# Fitting an antibody Fv to a basic, partly hydrophobic surface

How can a binder accommodate positive charges and nonpolar side chains at the same site? The target, an RNA-binding protein from Methanomicrobiales (possibly a single domain of it), presents arginines and lysines beside methionine, leucine and aromatic rings. Charged groups need water or polar partners, while nonpolar groups favor close packing.

Target sequence: MKLLGTVVKTCGSRLLIVRCDAARLPRLYGDVFSRRLRPIGKVVDIFGNVASPYAAVFCRGDHSQSAGEKLYTKGDGKWQKSRN

Starting Fv: VH: EVQLVESGGGLVQPGGSLRLSCAASGFTFSSYVMNWVRQAPGKGLEWVGEIETKPYSYTTHYAESVKGRFTISRDDSKNSLYLQMNSLKTEDTAVYYCARTEINEEGGELRYLGLDPWGQGTTVTVSS VL: DIVMTQTPLSLSVTPGQPASISCKSSQSLQMSPDYTALNWVLQKPGQSPQRLIYEASKRASGVPDRFSGSGSGTDFTLKISRVEAEDVGVYYCMQLYGNYTFGQGTKLEIK

The predicted pose of the binder on its target:
């Protein structure tokens, strides 16, 4: 599972603001997972600038206590073929 | 040598409480996610729960069968893992193992490698 | 919770012969192209469980190369190319996605 980033703010019970790595931005509408590999929601927006990118994550349940947690994705969601 | 040693098992009546301990040695205990796993007599393995490390706020997760009744805690200064069991049922009769989670996070890739090592177990019997 | 289903539940094998154990998960355990959240665990008689295979196909330290794991997605196989007397015990598949769950176990015996 690839690191998405760290939750820096919660907005209400279901929206998380995640500080991302500019080198590995998530896919819009991609699935988001907790550190324990539980599906928690989806990326609904990607914003900020090159030096300070963020993702908004809309959650299936109450995540108001998630500040400081690391979140993860399956990367691009594509599976690569075997390599030579 | 990496070792985990459980203690505190015994006989208890339904509705009672019991506290298990797991003493760790030979590794940096504070850096590892820790687990409890149980095995009822003649049955398979059942994961009970886990506790994270300090950077992850010691977050716990539990199997549905024990949620609300069992509490996992740790004391990193004593290299010790604990399981507080309340409202015990006869179904909780088992050997209880502690186990270390091995995680690899190299290159920004999170991988759970499994439970290694396991302790030798401590027996809990819940009977009238 | 993810249900793990093993077949067979019991296996009796002549020493030196191959053995094969199947495990199916109720959900995909393929977390990325290069990461499958599946272990195989062996519990020898009177002993604590021990990790055998991780990431579906990788042998844990000290595990003989006669043990091999394969599979992806929801279908997994553990193979022992030549069973030895020390291989007697119960084999569990285990998923590491969310709450951990185990298969029912496969008891391997020597006939």
């Amino acid at each position: 599972m690839k690191l998405l980033g760290t939750v820096v703010k919660t907005c209400g019970s279901r929206l998380l603001i995640v500080r991302c790595d500019a080198a590995r931005l998530p896919r819009l509408y991609g699935d988001v997972f907790s550190r324990r590999l539980r599906p928690i929601g989806k990326v609904v927006d990607i914003f900020g600038n090159v030096a300070s990118p963020y993702a908004a994550v809309f959650c299936r349940g109450d995540h108001s206590q998630s500040a400081g947690e690391k979140l993860y994705t399956k990367g691009d969601g594509k599976w690569q073929k075997s390599r030579n | 040598e990496v070792q985990l040693v459980e203690s505190g098992g015994g006989l208890v009546q339904p509705g009672g409480s019991l506290r298990l301990s797991c003493a760790a040695s030979g590794f940096t205990f504070s850096s590892y996610v820790m687990n409890w796993v149980r095995q009822a007599p003649g049955k398979g393995l059942e994961w009970v729960g886990e506790i994270e490390t300090k950077p992850y706020s010691y977050t716990t997760h539990y199997a549905e069968s024990v949620k609300g009744r069992f509490t996992i805690s740790r004391d990193d200064s004593k290299n010790s893992l604990y399981l507080q069991m309340n409202s015990l049922k006869t179904e909780d009769t088992a050997v209880y193992y502690c186990a270390r989670t091995e995680i690899n996070e190299e290159g920004g890739e999170l991988r759970y490698l499994g439970l290694d090592p396991w302790g030798q177990g401590t027996t809990v019997t819940v009977s009238s | 919770d993810i249900v793990m289903t093993q077949t067979p539940l019991s296996l009796s094998v002549t020493p030196g012969q191959p053995a094969s154990i199947s495990c199916k998960s109720s959900q995909s355990l393929q977390m990325s192209p290069d990461y499958t959240a599946l272990n195989w665990v062996l519990q020898k008689p009177g002993q604590s469980p021990q990790r055998l295979i991780y990431e579906a196909s990788k042998r844990a330290s000290g595990v003989p190369d006669r043990f091999s794991g394969s599979g992806s997605g929801t279908d997994f196989t553990l193979k022992i190319s030549r069973v030895e007397a020390e291989d007697v015990g119960v084999y569990y598949c285990m998923q590491l996605y969310g709450n951990y769950t185990f298969g029912q176990g496969t008891k391997l015996e020597i006939k």

All structures and binding outcomes here are computed predictions, not measurements. Binder residues carry a VH or VL label, and unlabelled residues belong to the target. Numbering is sequential along each chain.

At the start, VH E50 forms a salt bridge with target R36, and VH E52 and VH E105 do so with R35. CDR-H3 makes backbone hydrogen bonds to M1 and L3. Each mutant is made from, and compared with, the incumbent, meaning the best design so far.

## VH E52D

Q: VH E52, in CDR-H2, packs against target R35 and forms a salt bridge with it. What happens if the acid is one carbon shorter?

A: Predicted binding is about the same, and the incumbent stays. Aspartate keeps the salt bridge without the packing, while VH Y56 loses its hydrogen bond to R35. The charge pairing apparently tolerates either length.

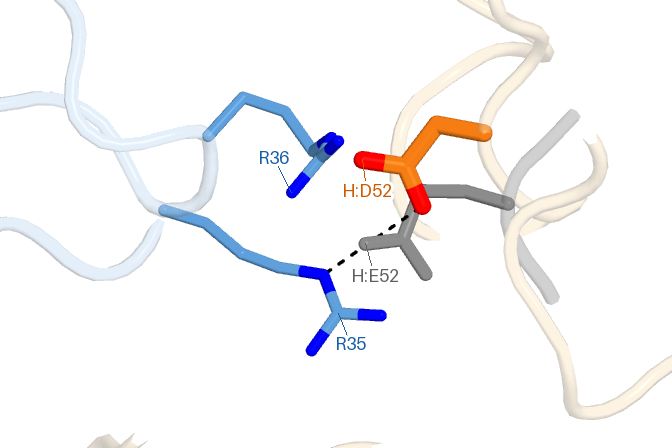
VH E52D beside target R35 and R36, with the old side chain gray, the new one orange and target residues blue. Only one of the repeated predictions is pictured each time, with dashes for its possible hydrogen bonds; the text goes by what most predictions agree on, which may be fewer bonds.

## VL S32W

Q: VL S32, in CDR-L1, only grazes target W79. How does a large tryptophan fare in its place?

A: The substitution is predicted to impair binding and is dropped. No reliable binding arrangement emerges, so crowding by the ring is only a possible explanation.

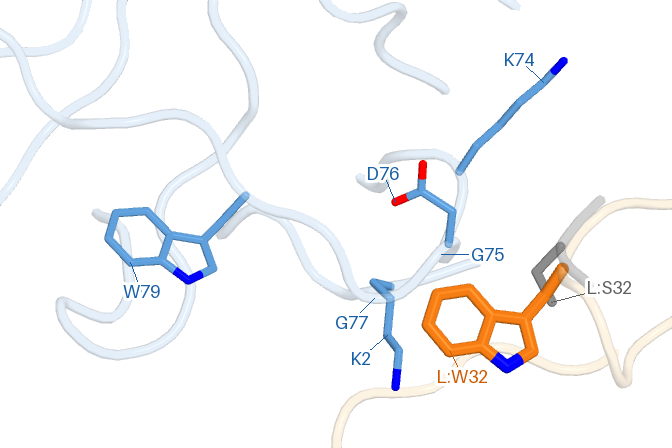
VL S32W near target K2, K74, G75 and W79.

## VL P33Y

Q: VL P33, also in CDR-L1, rests against target W79. What does exchanging proline for tyrosine do?

A: The modelled interface is neither clearly better nor worse, so proline stays. Tyrosine finds no consistent target contact, suggesting that the packing against W79 contributes little here.

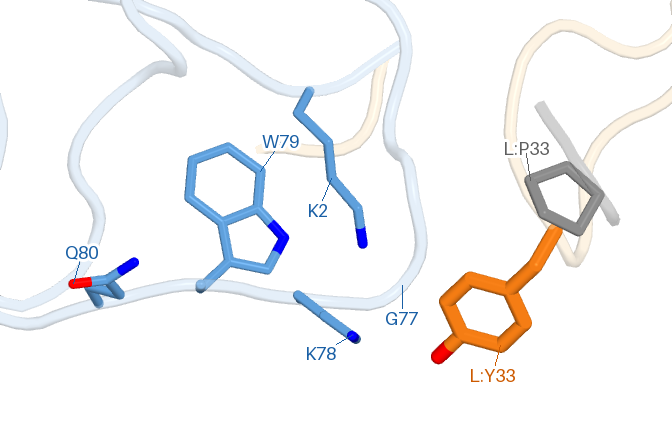
VL P33Y near target G77, K78 and W79.

## VH L110W, VL M31V and VL S32K

Q: VH L110, in CDR-H3, lies against target R35 and Y72 and shares a backbone hydrogen bond with M1. In CDR-L1, VL M31 contacts M1 and VL S32 brushes W79. What follows from tryptophan, valine and lysine, respectively?

A: The modelled interface deteriorates sharply, and the mutant is set aside. Without a dependable structure, the cause is open: tryptophan may be too large, valine too short, or lysine repelled by the basic surface.

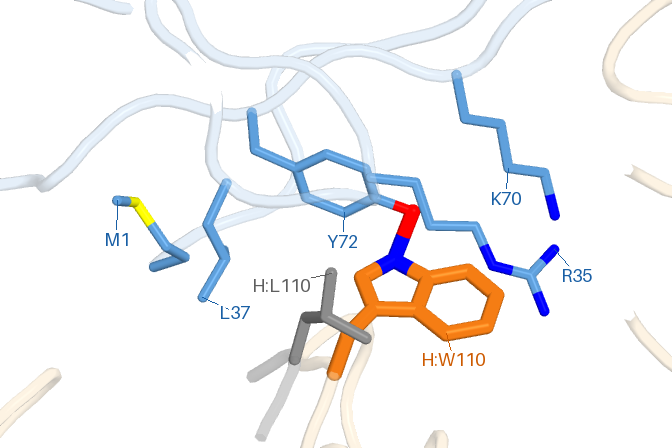
VH L110W among target M1, R35, L37 and Y72.

## VH Y112K

Q: VH Y112, in CDR-H3, hydrogen-bonds to the backbone of target R35 and leans on L37. How does lysine compare?

A: Lysine is predicted to improve binding greatly, and this mutant becomes the incumbent. It keeps the L37 contact but loses the hydrogen bond. Elsewhere, VH Y56 trades its hydrogen bond to R35 for one to the K70 backbone and packs against E69, while framework residue VH H61 gains a hydrogen bond to R36. VL M31 loses contact with M1.

Lysine forms no salt bridge with the target, so the benefit may come from shape: a slender, flexible chain could let neighboring loops settle better than a ring allows.

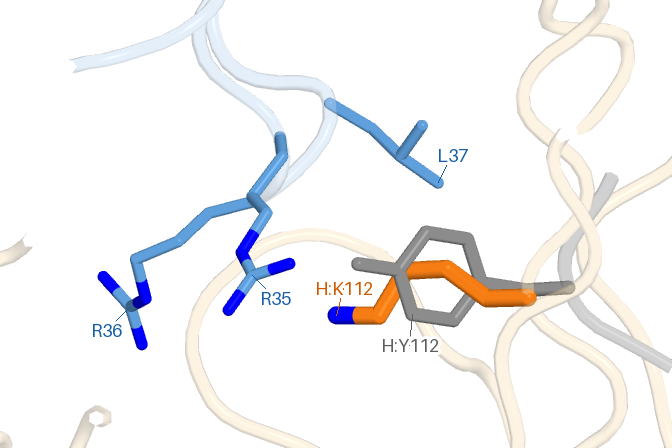
VH Y112K beside target R35, R36 and L37.

## VH Y56F, VH S57A and VL Q30M

Q: In CDR-H2, VH Y56 contacts target R35 and E69 and hydrogen-bonds to the K70 backbone, while VH S57 skims Q65. VL Q30, in CDR-L1, lightly touches K74. What if all three become less polar?

A: Together they are predicted to impair binding severely, and none is kept. The complex cannot be modelled with confidence. Phenylalanine lacks the hydroxyl that presumably bonds to K70, a plausible cause that this mutant does not isolate.

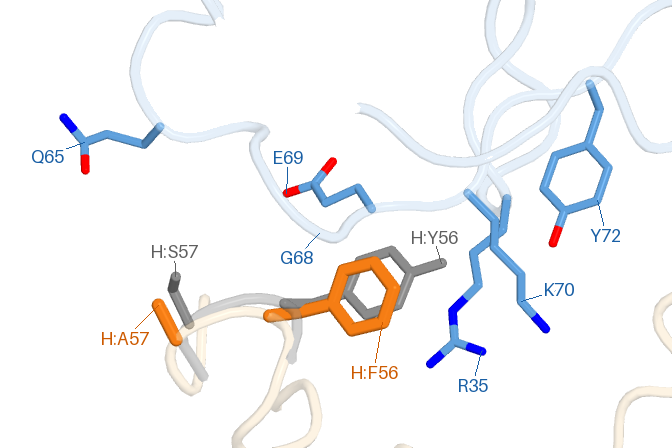
VH Y56F and VH S57A laid onto the incumbent's pose, near target R35, Q65, E69 and K70.

## VL Y97I

Q: VL Y97, in CDR-L3, lies across target L37, R38 and P39. What is the effect of a smaller, branched isoleucine?

A: The modelled interface improves, and the substitution is carried forward. Isoleucine touches only L37, but VL M31 now packs against M1 and F33. Removing the ring probably lets CDR-L1 approach this hydrophobic patch.

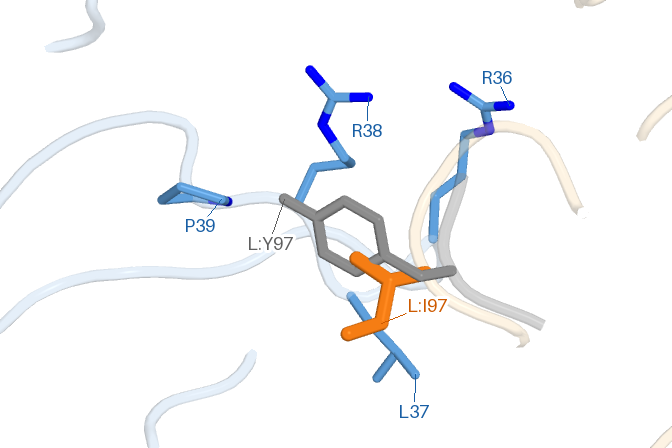
VL Y97I beside target L37, R38 and P39.

## VL Q30E

Q: VL Q30 sits just within reach of target K74. Does a negative charge make a difference there?

A: Predicted binding hardly moves, and glutamine stays. Glutamate also only grazes K74 and forms no salt bridge, perhaps because both charges remain surrounded by water.

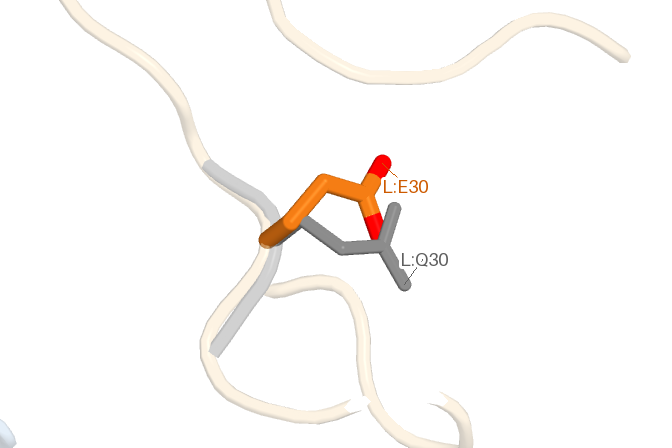
VL Q30E, with no target residue close enough to be drawn.

## VH L110E

Q: VH L110 now nestles among target M1, R35 and Y72, with its backbone bonded to M1. How does glutamate fare here?

A: It is predicted to impair binding heavily, so leucine stays. Glutamate keeps the backbone bond and gains a salt bridge to R35 and a hydrogen bond to Y72, but stops packing against M1. VH E105 loses its own bridge to R35, and VH Y56 loses its E69 and K70 contacts. The new acid probably competes for an arginine that already has partners, while paying to shed its water.

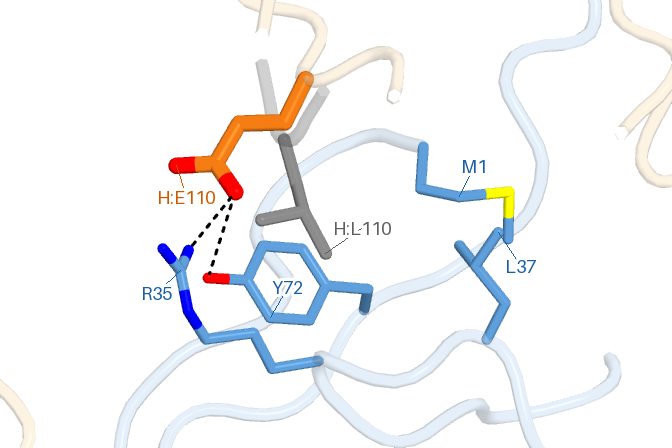
VH L110E among target M1, R35, L37 and Y72.

## VH K112F

Q: VH K112 packs against target L37. What does nonpolar phenylalanine do in this position?

A: The modelled interface deteriorates greatly, and lysine is retained. The ring touches R35, R36 and L37, and VL Y100 gains a hydrogen bond to R36. However, VH Y56 loses its bond to K70, and VH H61 and VL N99 lose theirs to R36. Both tyrosine and phenylalanine trail lysine, suggesting that a ring here disturbs the surrounding contacts.

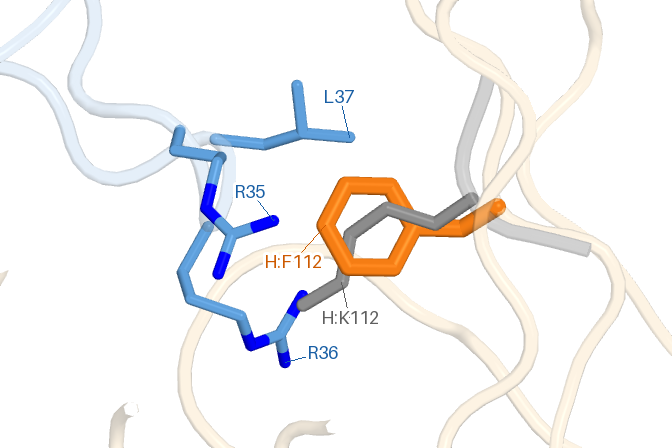
VH K112F beside target R35, R36 and L37.

## VH G107A

Q: VH G107, in CDR-H3, makes glancing contact with target R24. What does adding a methyl group do?

A: The modelled interface holds about level, and the incumbent stands. Alanine makes the same marginal contact, so the loop seems to have room for a methyl but little use for it.

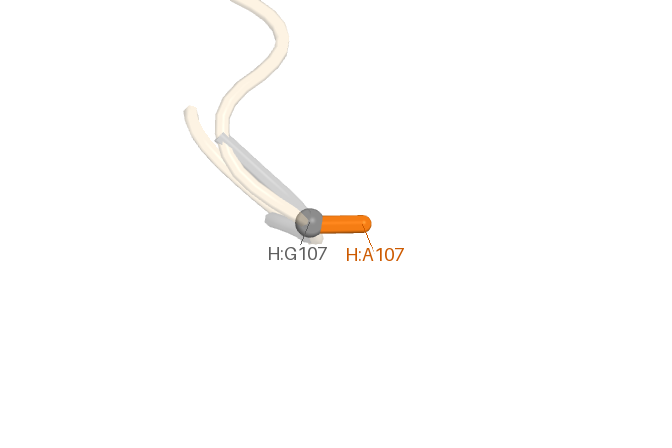
VH G107A, with no target residue near enough to be shown.

## VH Y56W, VH S57Y and VL I97K

Q: VH Y56 engages target R35, E69 and K70, VH S57 brushes Q65, and VL I97 rests on L37. What comes of two bulkier CDR-H2 residues and a lysine in CDR-L3?

A: This combination is predicted to impair binding severely and is discarded. No trustworthy pose remains to explain why. The rings may crowd CDR-H2, or lysine may bring an unpaired charge against L37.

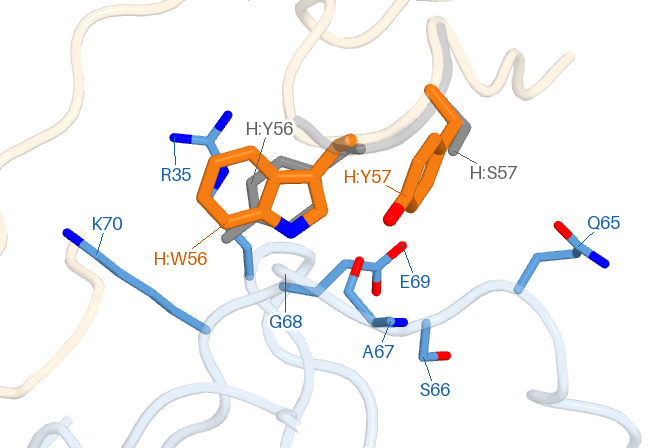
VH Y56W and VH S57Y laid onto the incumbent's pose, near target R35, Q65, E69 and K70.

## VH E52Y, VH L110F and VL I97F

Q: VH E52 pairs with target R35, VH L110 contacts M1, R35 and Y72, and VL I97 touches L37. What if each becomes aromatic?

A: The modelled interface deteriorates drastically, and the incumbent is unchanged. The binder's placement is uncertain. Losing the acid that pairs with R35 could contribute, as could returning a ring to VL position 97, but the three effects cannot be separated.

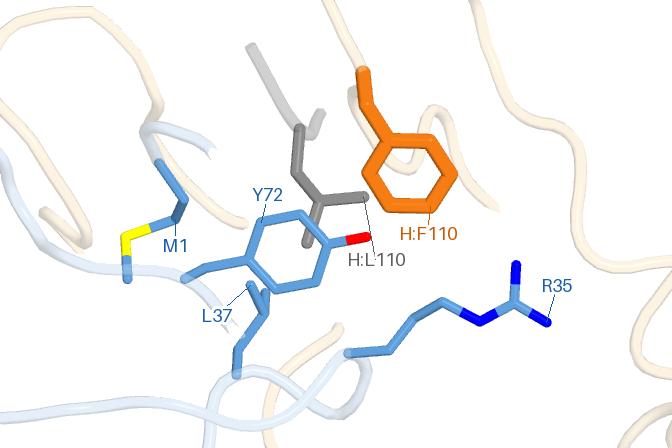
VH L110F laid onto the incumbent's pose, among target M1, R35, L37 and Y72.

## VH Y56F, VH G108M and VL L96Y

Q: VH Y56 bonds to the backbone of target K70, and VH G108, in CDR-H3, pairs backbone to backbone with L3. VL L96, in CDR-L3, skims R36 and L37. How do phenylalanine, methionine and tyrosine fare?

A: The set is predicted to impair binding greatly and is not kept. It yields no convincing complex. VH Y56F again falls under suspicion, although replacing glycine could distort CDR-H3 and the added tyrosine could crowd CDR-L3.

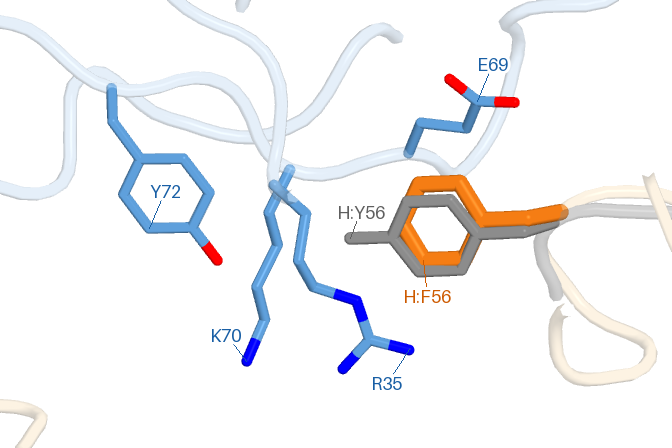
VH Y56F laid onto the incumbent's pose, near target R35, E69, K70 and Y72.

## VH L110Y, VL Q30W and VL S32D

Q: VH L110 packs among target M1, R35 and Y72. VL Q30 grazes K74, and VL S32 now lightly touches M1 and K74. What results from tyrosine, tryptophan and aspartate?

A: The modelled interface improves, and all three enter the incumbent. VH Y110 keeps leucine's contacts, reaches L37 and hydrogen-bonds to the R35 backbone. VL D32 hydrogen-bonds to the backbones of M1 and G75 and packs against both residues and K74. VL W30 remains peripheral, while VH E105 loses its bonds to R35 and Y72.

Tyrosine and aspartate seem the likeliest contributors, since each adds both packing and hydrogen bonding, but neither is tested alone.

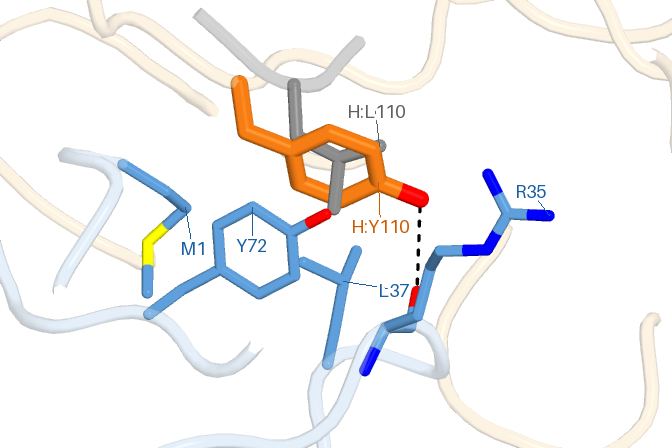
VH L110Y among target M1, R35, L37 and Y72.

## VH Y110L, VL M31F and VL D32S

Q: VH Y110 bonds to the backbone of target R35, and VL D32 to those of M1 and G75. VL M31 covers M1, F33 and L37. What if the first two revert and the methionine becomes phenylalanine?

A: These substitutions are predicted to impair binding, so the incumbent holds. VL F31 keeps methionine's contacts and adds K74, and VH E105 regains R35 and Y72. However, VH L110 loses L37 and the bond to R35, while VL S32 merely brushes G75. The reversions probably account for the decline, though phenylalanine may share the cost.

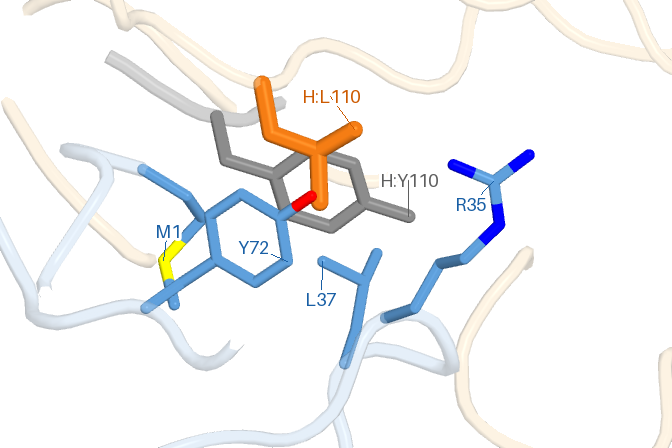
VH Y110L among target M1, R35, L37 and Y72.

## What this target wants from a binder

The best design in the series carries VH L110Y, VH Y112K, VL Q30W, VL S32D and VL Y97I. Together they are predicted to improve binding greatly over the start, and the interface is modelled with confidence.

Final Fv: VH: EVQLVESGGGLVQPGGSLRLSCAASGFTFSSYVMNWVRQAPGKGLEWVGEIETKPYSYTTHYAESVKGRFTISRDDSKNSLYLQMNSLKTEDTAVYYCARTEINEEGGEYRKLGLDPWGQGTTVTVSS VL: DIVMTQTPLSLSVTPGQPASISCKSSQSLWMDPDYTALNWVLQKPGQSPQRLIYEASKRASGVPDRFSGSGSGTDFTLKISRVEAEDVGVYYCMQLIGNYTFGQGTKLEIK

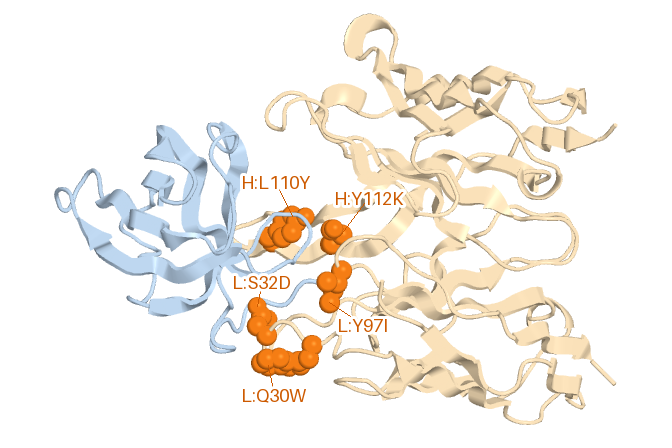
The final complex, with the target pale blue, the binder pale orange and side chains that differ from the start as orange spheres.

The predictions favor acidic partners for the target's basic side chains: VH E50 for R36, VH E105 for K70, and glutamate or aspartate at VH position 52 for R35. They also favor hydrogen bonds to the target's backbone, supplied by VH Y56, VH Y110 and VL D32 and by the main chains of VH G108 and VL G98. Most of these preferences rest on contacts or combined substitutions.

Around target L37, single substitutions give firmer evidence: the predictions favor flexible lysine at VH position 112 and compact isoleucine at VL position 97. VL M31 extends the nonpolar packing to M1 and F33.

They disfavor aromatic rings at VH position 112 and VL position 97, glutamate at VH position 110, and tryptophan at VL position 32. A side chain that gains contacts can still lower predicted binding, so judge each substitution by what happens to its neighbors as well.